Our target is a ferroxidase from a bilaterian animal, or possibly one domain of that protein.

Target sequence: MGGVFTGTAHCCVRCVRYHDPVVVDVTPREPLSPATYEAVCEETLESLCSALEELLETAASQPGVDVELSNGVLTVKLGEAGTYVINKQSPNQQIWLSSPVSGPKRYDFVDDGWVYRRDGLQLHELLSRELSQLLGTSVDLSSCSHTGS

We start from a 63-residue minibinder: PPFPYDEAEIRRELRELLEGMPFQAILIEMFIAALREDGYRGPKSLEEVRQIARRYAAELRSQ

The predicted pose of the binder on its target:
Amino acid sequence: MGGVFTGTAHCCVRCVRYHDPVVVDVTPREPLSPATYEAVCEETLESLCSALEELLETAASQPGVDVELSNGVLTVKLGEAGTYVINKQSPNQQIWLSSPVSGPKRYDFVDDGWVYRRDGLQLHELLSRELSQLLGTSVDLSSCSHTGS
Amino acid sequence: PPFPYDEAEIRRELRELLEGMPFQAILIEMFIAALREDGYRGPKSLEEVRQIARRYAAELRSQ
Repeated sequence: MGGVFTGTAHCCVRCVRYHDPVVVDVTPREPLSPATYEAVCEETLESLCSALEELLETAASQPGVDVELSNGVLTVKLGEAGTYVINKQSPNQQIWLSSPVSGPKRYDFVDDGWVYRRDGLQLHELLSRELSQLLGTSVDLSSCSHTGS
Repeated sequence: PPFPYDEAEIRRELRELLEGMPFQAILIEMFIAALREDGYRGPKSLEEVRQIARRYAAELRSQ
């Protein structure tokens, strides 16, 4: 783990301009081995897919409702509520999310969970909240892999 | 720190690179959002952005 990016020449340009991204990571990120990243990412997406398939099993007969995981891209169609896209991003060792509620987010793997550094929320926490609101029922993703708990 | 590239041009190139892909518009906007978030730590030139866009598309198609 290197702290070099927290105190380097980038400090000269760290003065936040209006709408400029904040570039200081509050939690230093250690690279995973490629094999480890592949495993935790696959396990995350597969367990999410399974949980959401079970959750939506009754609703799957409704138009526009579908859950599919294909080649590292998990899609969750919720009819008029929109579509979540959650996909593997190997070069960055991330999971990327497009939420119809809160927009795009990029998650880093930290402490057995996937965290978006900009808001500090975990992937499964955000999904549980948003899906509970969209579906009008409590959504529990605690059985999924790598939830950070 | 402004990006050294026109987002509309990058969207146009991604539309071509991701032609026929399901959820093309979503995948494009995820890429644009990543560029905005990276800011001055991200690519420094339009050529670099285009290389990254091609790798992004190639990974999506190979999976």

The site is mainly a face of beta strands. The target's Thr83, Val85 and Trp96 offer surface to nonpolar side chains, with the positively charged Arg106 and Arg118 toward one edge and the polar Asn87, Gln89 and Ser90 toward another. The binder approaches with its second and third helices.

Every structure and effect here comes from computation, and none was measured in an experiment. We compare each mutant with the parent sequence, meaning the best design so far, and all swaps are in the binder.

## Mutant 1: positions 56 and 63

We begin with p.Tyr56Asn and p.Gln63Leu, and the predicted effect is strongly negative. In the parent, Tyr56 lies against the target's Gln89 and Trp96, while Gln63 touches Lys88 and makes a backbone hydrogen bond with Asn71. The mutant cannot be placed reliably. Losing the aromatic ring is a plausible cause, but either swap could be responsible.

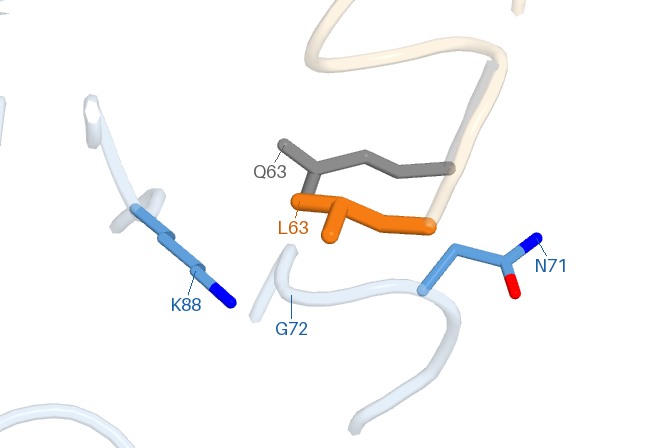
Here is p.Gln63Leu near the target's Asn71, Gly72 and Lys88, with the old side chain gray, the new one orange and target residues blue. The close-ups each come from a single predicted structure, whose polar contacts are dashed; only those that persist from model to model count as bonds in the text.

## Mutant 2: positions 41 and 56

With p.Arg41Tyr and p.Tyr56Asp, computed binding goes down sharply and no dependable pose emerges. Arg41 had touched the target's Val23. Aspartate at 56 puts a small, charged group where a broad ring met the target's Trp96, probably a poor exchange, though we cannot separate the two swaps.

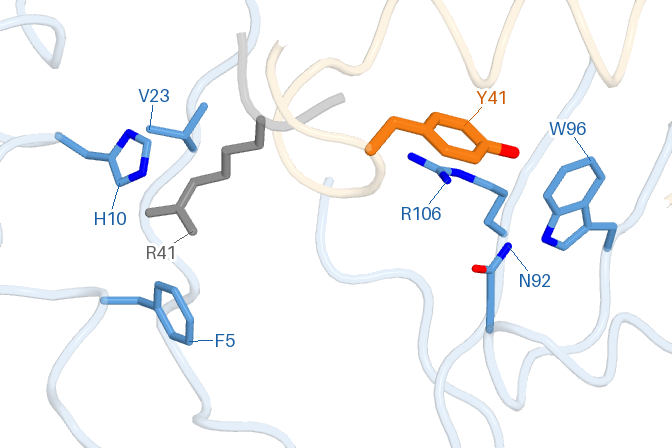
The p.Arg41Tyr swap is overlaid on the parent's pose, with target residues including Phe5, His10 and Val23.

## Mutant 3: position 60

On its own, p.Leu60His is predicted to impair binding severely. Leu60 only grazes the target's Val73 and Asn87, yet histidine leaves the binding geometry uncertain. Perhaps a rigid, polar ring fits this spot less well than leucine does.

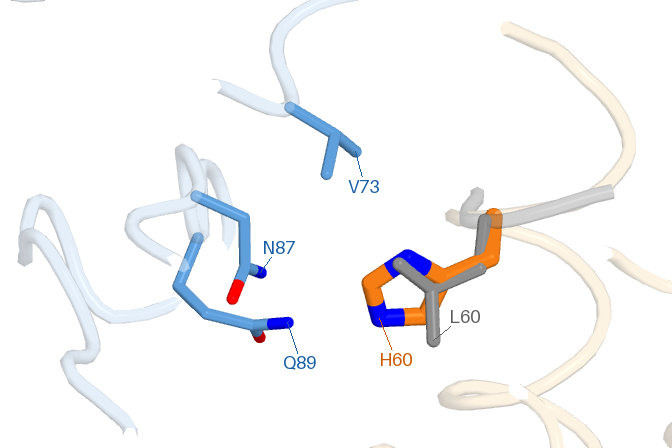
This view shows p.Leu60His with the target's Val73, Asn87 and Gln89.

## Mutant 4: positions 31 and 37

Together, p.Phe31Met and p.Glu37Gly are predicted to diminish binding greatly. Phe31 merely brushes the target's Trp96, but Glu37 forms salt bridges with Arg106 and Arg118 and hydrogen-bonds to Tyr116. Glycine has no side chain for that work and tends to loosen helices, making it the likelier reason that no clear pose is found.

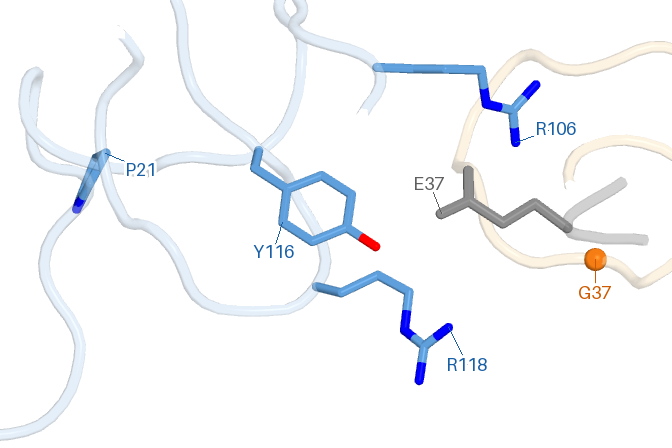
We see p.Glu37Gly with the target's Pro21, Arg106, Tyr116 and Arg118.

## Mutant 5: positions 36 and 37

For p.Arg36Met with p.Glu37Asp, the predicted effect is negative, and the placement is unreliable. Aspartate keeps the charge but is one carbon shorter, so it may struggle to reach the target's arginines. Arg36, which lightly touched the target's Pro21, is also gone and may share the blame.

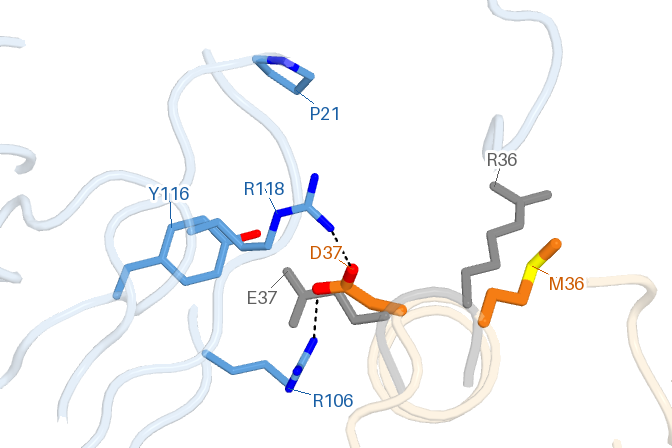
Both p.Arg36Met and p.Glu37Asp appear with the target's Pro21, Arg106, Tyr116 and Arg118.

## Mutant 6: position 36

Now take p.Arg36Glu alone: computed binding goes down, again without a trustworthy pose. Losing a faint contact with the target's Pro21 hardly explains this. It does show that position 36 can matter by itself, so we cannot pin the previous result on aspartate.

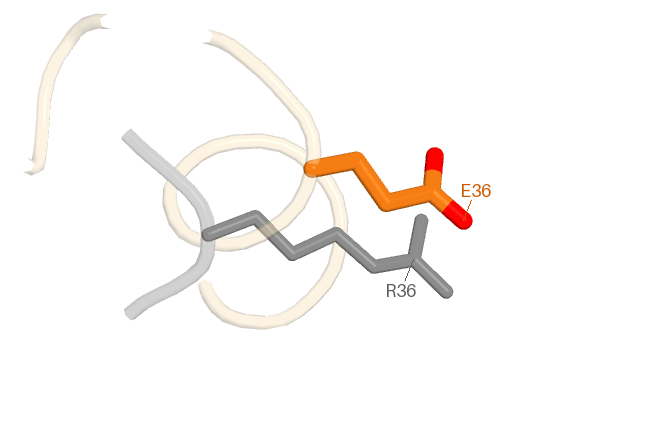
The p.Arg36Glu swap is shown with no target residue near enough to draw.

## Mutant 7: positions 36 and 56

Combining p.Arg36Asn with p.Tyr56Leu is predicted to impair binding heavily, leaving the complex poorly defined. Leucine is hydrophobic but lacks the flat face that tyrosine offered the target's Gln89 and Trp96. That suggests a need for a ring, although the loss of Arg36 clouds the inference.

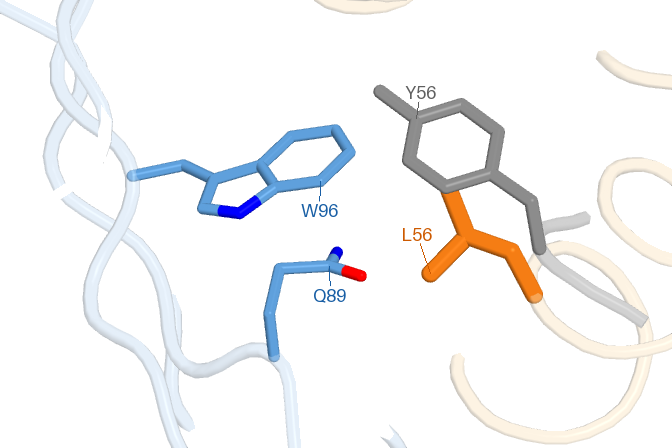
Laid onto the parent's pose, p.Tyr56Leu is drawn with the target's Gln89 and Trp96.

## Mutant 8: position 23

The single swap p.Phe23Val is predicted to boost binding greatly. In the loop before the second helix, Phe23 spanned the target's Thr75, Lys77, Thr83 and Val85, whereas valine touches only Val85. The binder shifts, bringing its Ile26 against Thr83 and its Met30 against Val85. The bulky ring may have kept the helix from settling onto the strands. This mutant becomes the parent sequence.

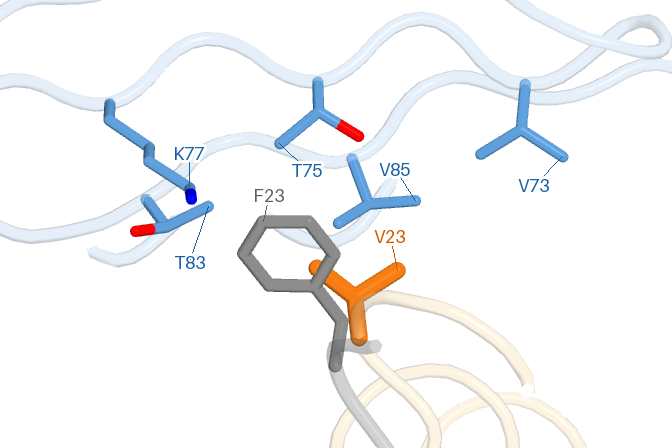
Around p.Phe23Val are the target's Val73, Thr75, Lys77, Thr83 and Val85.

## Mutant 9: positions 2 and 27

With p.Pro2Leu and p.Leu27Phe, the predicted effect is strongly negative. Position 2 has no lasting target contact either way. Leu27 skimmed the target's Val85 and Asn87, and phenylalanine instead meets Val73. As the pose moves, the binder's Gln63 gains a backbone hydrogen bond with Asn71, but its Met30 loses Val85. Extra bulk may be unseating the helix.

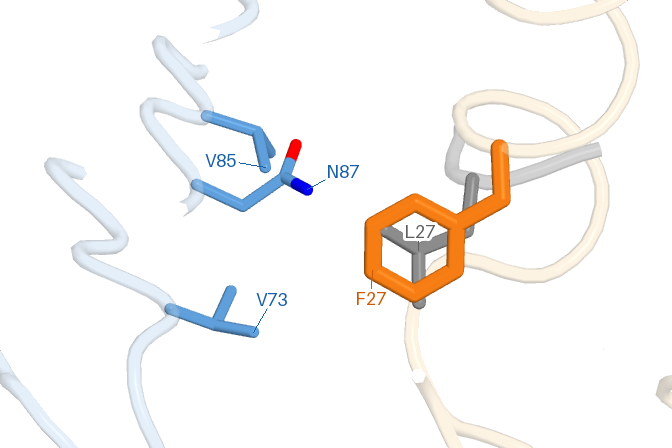
Here p.Leu27Phe appears with the target's Val73, Val85 and Asn87.

## Mutant 10: position 26

Next comes p.Ile26Leu, and computed binding drops steeply. Both isomers contact the target's Thr83 and Val85, so the contacts alone do not explain it. The pose does move, hinting that isoleucine's branch near the backbone suits this surface more closely.

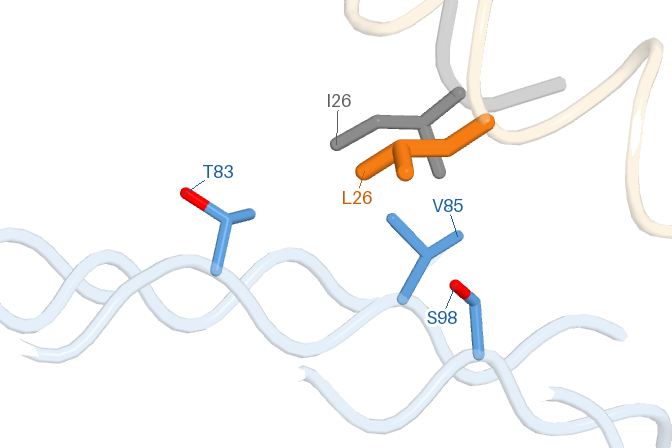
This is p.Ile26Leu alongside the target's Thr83, Val85 and Ser98.

## Mutant 11: positions 27 and 58

Pairing p.Leu27Phe with p.Ala58Glu is predicted to diminish binding sharply, and no convincing pose results. Ala58 had no regular contact with the target. Phenylalanine at 27 has now fared badly with different partners, which suggests crowding near the target's Val85 and Asn87 without proving it.

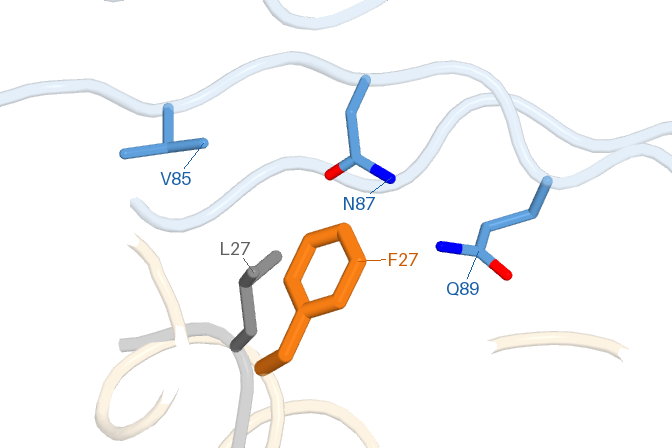
The target's Val85, Asn87 and Gln89 are drawn with p.Leu27Phe.

## Mutant 12: positions 26 and 41

For p.Ile26Arg plus p.Arg41His, computed binding goes far down. Position 41 has no persistent contact in this parent or the mutant. Arg26 still touches the target's Val85 and hydrogen-bonds to Ser98 and the Thr83 backbone. Meanwhile, the binder's Ala34 loses contact with Arg106, and its Glu37 no longer rests against Tyr116. New hydrogen bonds apparently cannot replace isoleucine's compact fit, though the second swap may contribute.

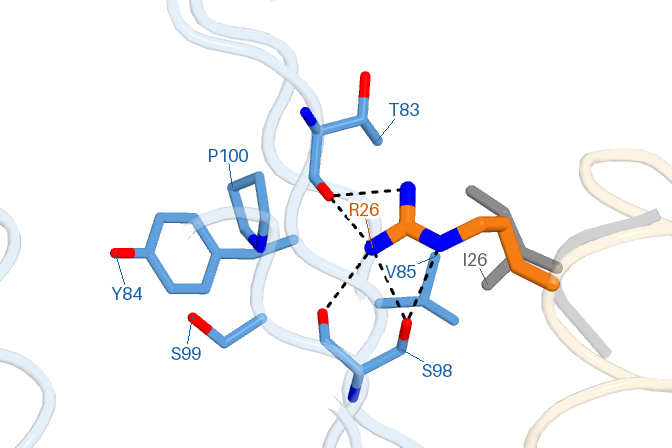
We see p.Ile26Arg among target residues including Thr83, Val85 and Ser98.

## Mutant 13: positions 34 and 37

The swaps p.Ala34Arg and p.Glu37Ala have a large negative predicted effect, with no credible placement. Ala34 nestled against the target's Trp96 and Arg106, where arginine would add bulk and a repelling charge. Alanine at 37 cannot form salt bridges. Either change could be enough.

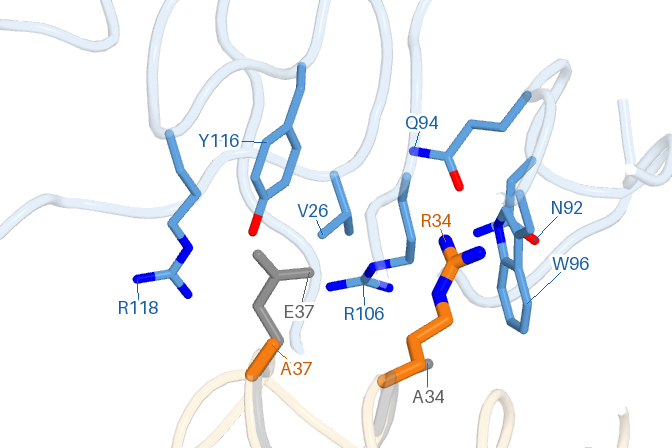
Overlaid on the parent's pose, p.Ala34Arg and p.Glu37Ala appear with target residues including Trp96, Arg106 and Arg118.

## Mutant 14: positions 37 and 59

Introducing p.Glu37Tyr and p.Glu59Phe is predicted to impair binding severely, and the pose is unresolved. Glu37 paired with the target's arginines, while Glu59 hydrogen-bonded to Ser90 and touched Pro91. Aromatic rings probably serve these polar partners poorly, but we cannot divide the cost between them.

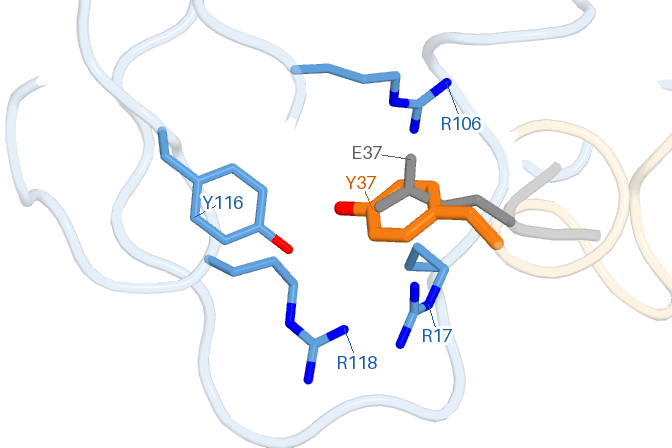
This view places p.Glu37Tyr with the target's Arg17, Arg106, Tyr116 and Arg118.

## Mutant 15: position 37

With p.Glu37Gln alone, computed binding falls a long way, and the binder has no assured position. Glutamine keeps glutamate's length and can hydrogen-bond, but it is neutral. This is our cleanest evidence that the target's Arg106 and Arg118 favor a negative charge here.

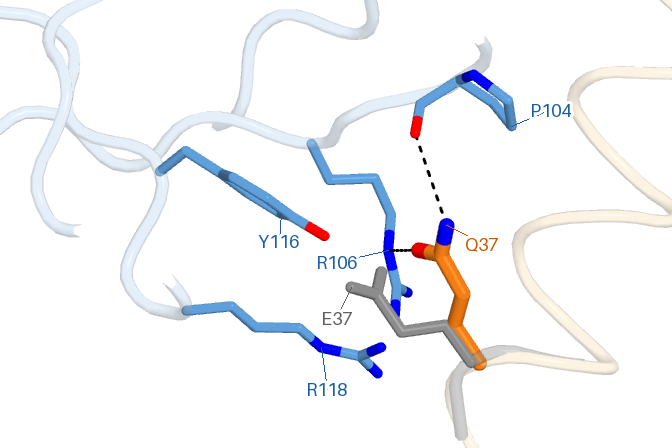
Near p.Glu37Gln are the target's Pro104, Arg106, Tyr116 and Arg118.

## Mutant 16: position 43

The predicted effect of p.Pro43Leu is negative. Neither residue holds a contact with the target, yet the pose changes and the binder's Glu37 loses its packing against Tyr116 and Arg118. Proline may act indirectly, stiffening the loop between the second and third helices.

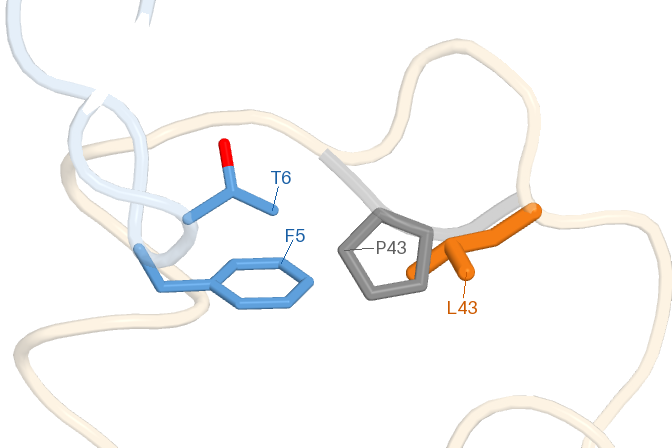
Here p.Pro43Leu is drawn with the target's Phe5 and Thr6.

## Mutant 17: positions 52 and 60

Together, p.Ile52Leu and p.Leu60Arg are predicted to diminish binding. Position 52 stays off the interface. Where Leu60 made only glancing contacts, arginine lies against the target's Val73 and hydrogen-bonds to Asn87, Gln89 and the Lys88 backbone, and the binder shifts. Burying a polar group may cost more than those bonds return, or Leu52 may disturb the fold.

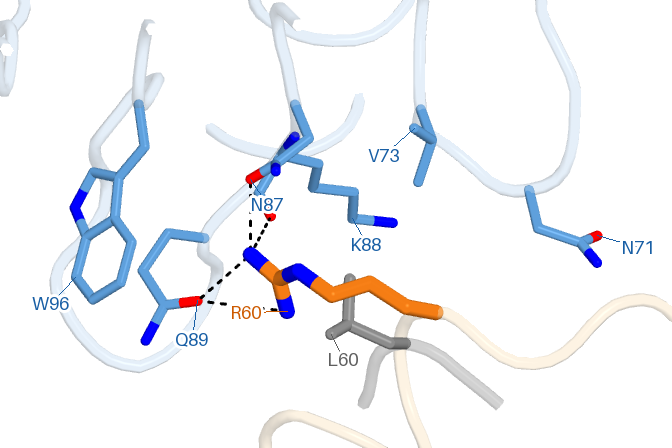
The p.Leu60Arg swap appears with target residues including Val73, Asn87, Lys88 and Gln89.

## Mutant 18: positions 27 and 59

With p.Leu27Pro and p.Glu59Tyr, computed binding goes down drastically, and the pose is left in doubt. Proline could distort the second helix beside the target's Val85, while tyrosine removes the carboxylate that bonded to Ser90. Both explanations are plausible.

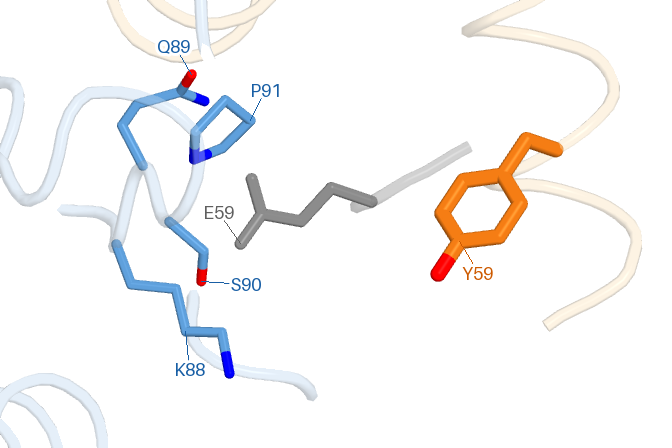
Superimposed on the parent's pose, p.Glu59Tyr is shown with the target's Lys88, Gln89, Ser90 and Pro91.

## Mutant 19: positions 25 and 31

The pair p.Ala25Glu and p.Phe31Ile is predicted to improve binding. Position 25 has no stable target contact before or after, and isoleucine grazes the target's Trp96 as phenylalanine did. The pose adjusts, however: the binder's Tyr56 now touches and hydrogen-bonds to Asn92 and gains a backbone hydrogen bond with Gln89. Its Glu37 gives up Tyr116 and a backbone hydrogen bond with Arg118, but keeps both salt bridges. The benefit seems indirect, and neither swap can claim it alone. We carry both forward.

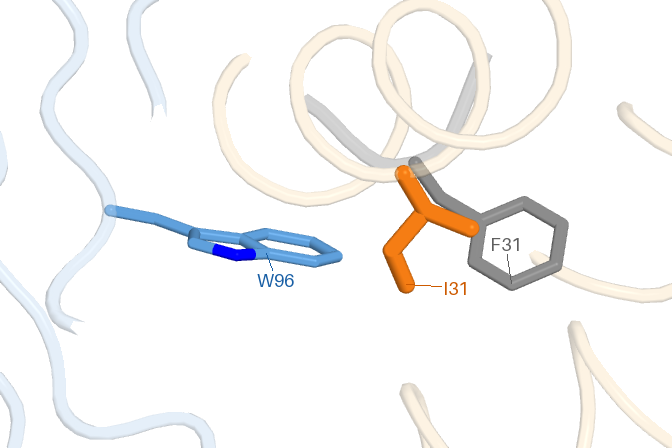
This close-up shows p.Phe31Ile with the target's Trp96.

## What the predictions favor

Mutant 19 is the best design overall, carrying p.Phe23Val, p.Ala25Glu and p.Phe31Ile. Its interface is modelled with confidence, and its predicted binding is far better than at the start.

Final sequence: PPFPYDEAEIRRELRELLEGMPVQEILIEMIIAALREDGYRGPKSLEEVRQIARRYAAELRSQ

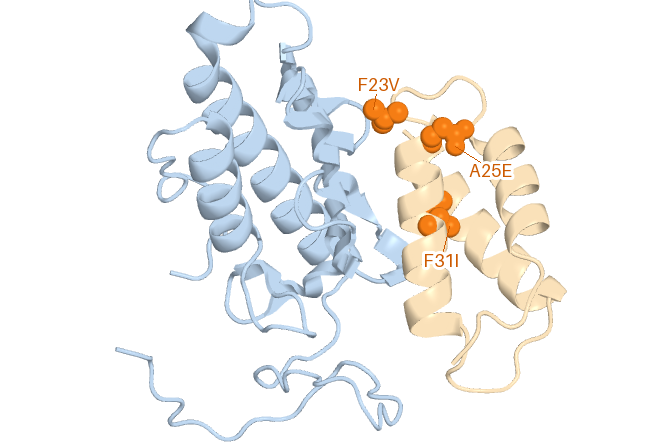
The whole final complex shows the target in pale blue, the binder in pale orange and the side chains changed from the start as orange spheres.

So what does this target want? Over its Thr83 and Val85, the predictions favor compact, branched, nonpolar side chains: valine at binder position 23 and isoleucine at 26. The binder's Met30 bridges Val85 and Trp96, while its small Ala33 and Ala34 sit against Pro104 and Trp96 respectively, although none of these three was tested alone.

At the target's Arg106 and Arg118, the predictions favor negative charge, from the binder's Glu37 with support from Asp38. Along the polar edge, they favor keeping the binder's Tyr56 against Gln89, Asn92 and Trp96, Glu59 at Ser90, and Leu60 beside Asn87. The evidence for 56 and 59 comes only from paired swaps.

The predictions argue against bulky rings at binder positions 23 and probably 27, against neutralizing 37, and against polar replacements at 60. They also favor keeping the binder's Arg36 and Pro43, despite how little these touch the target. Above all, avoid adding contacts at the expense of how the helices sit on the strands.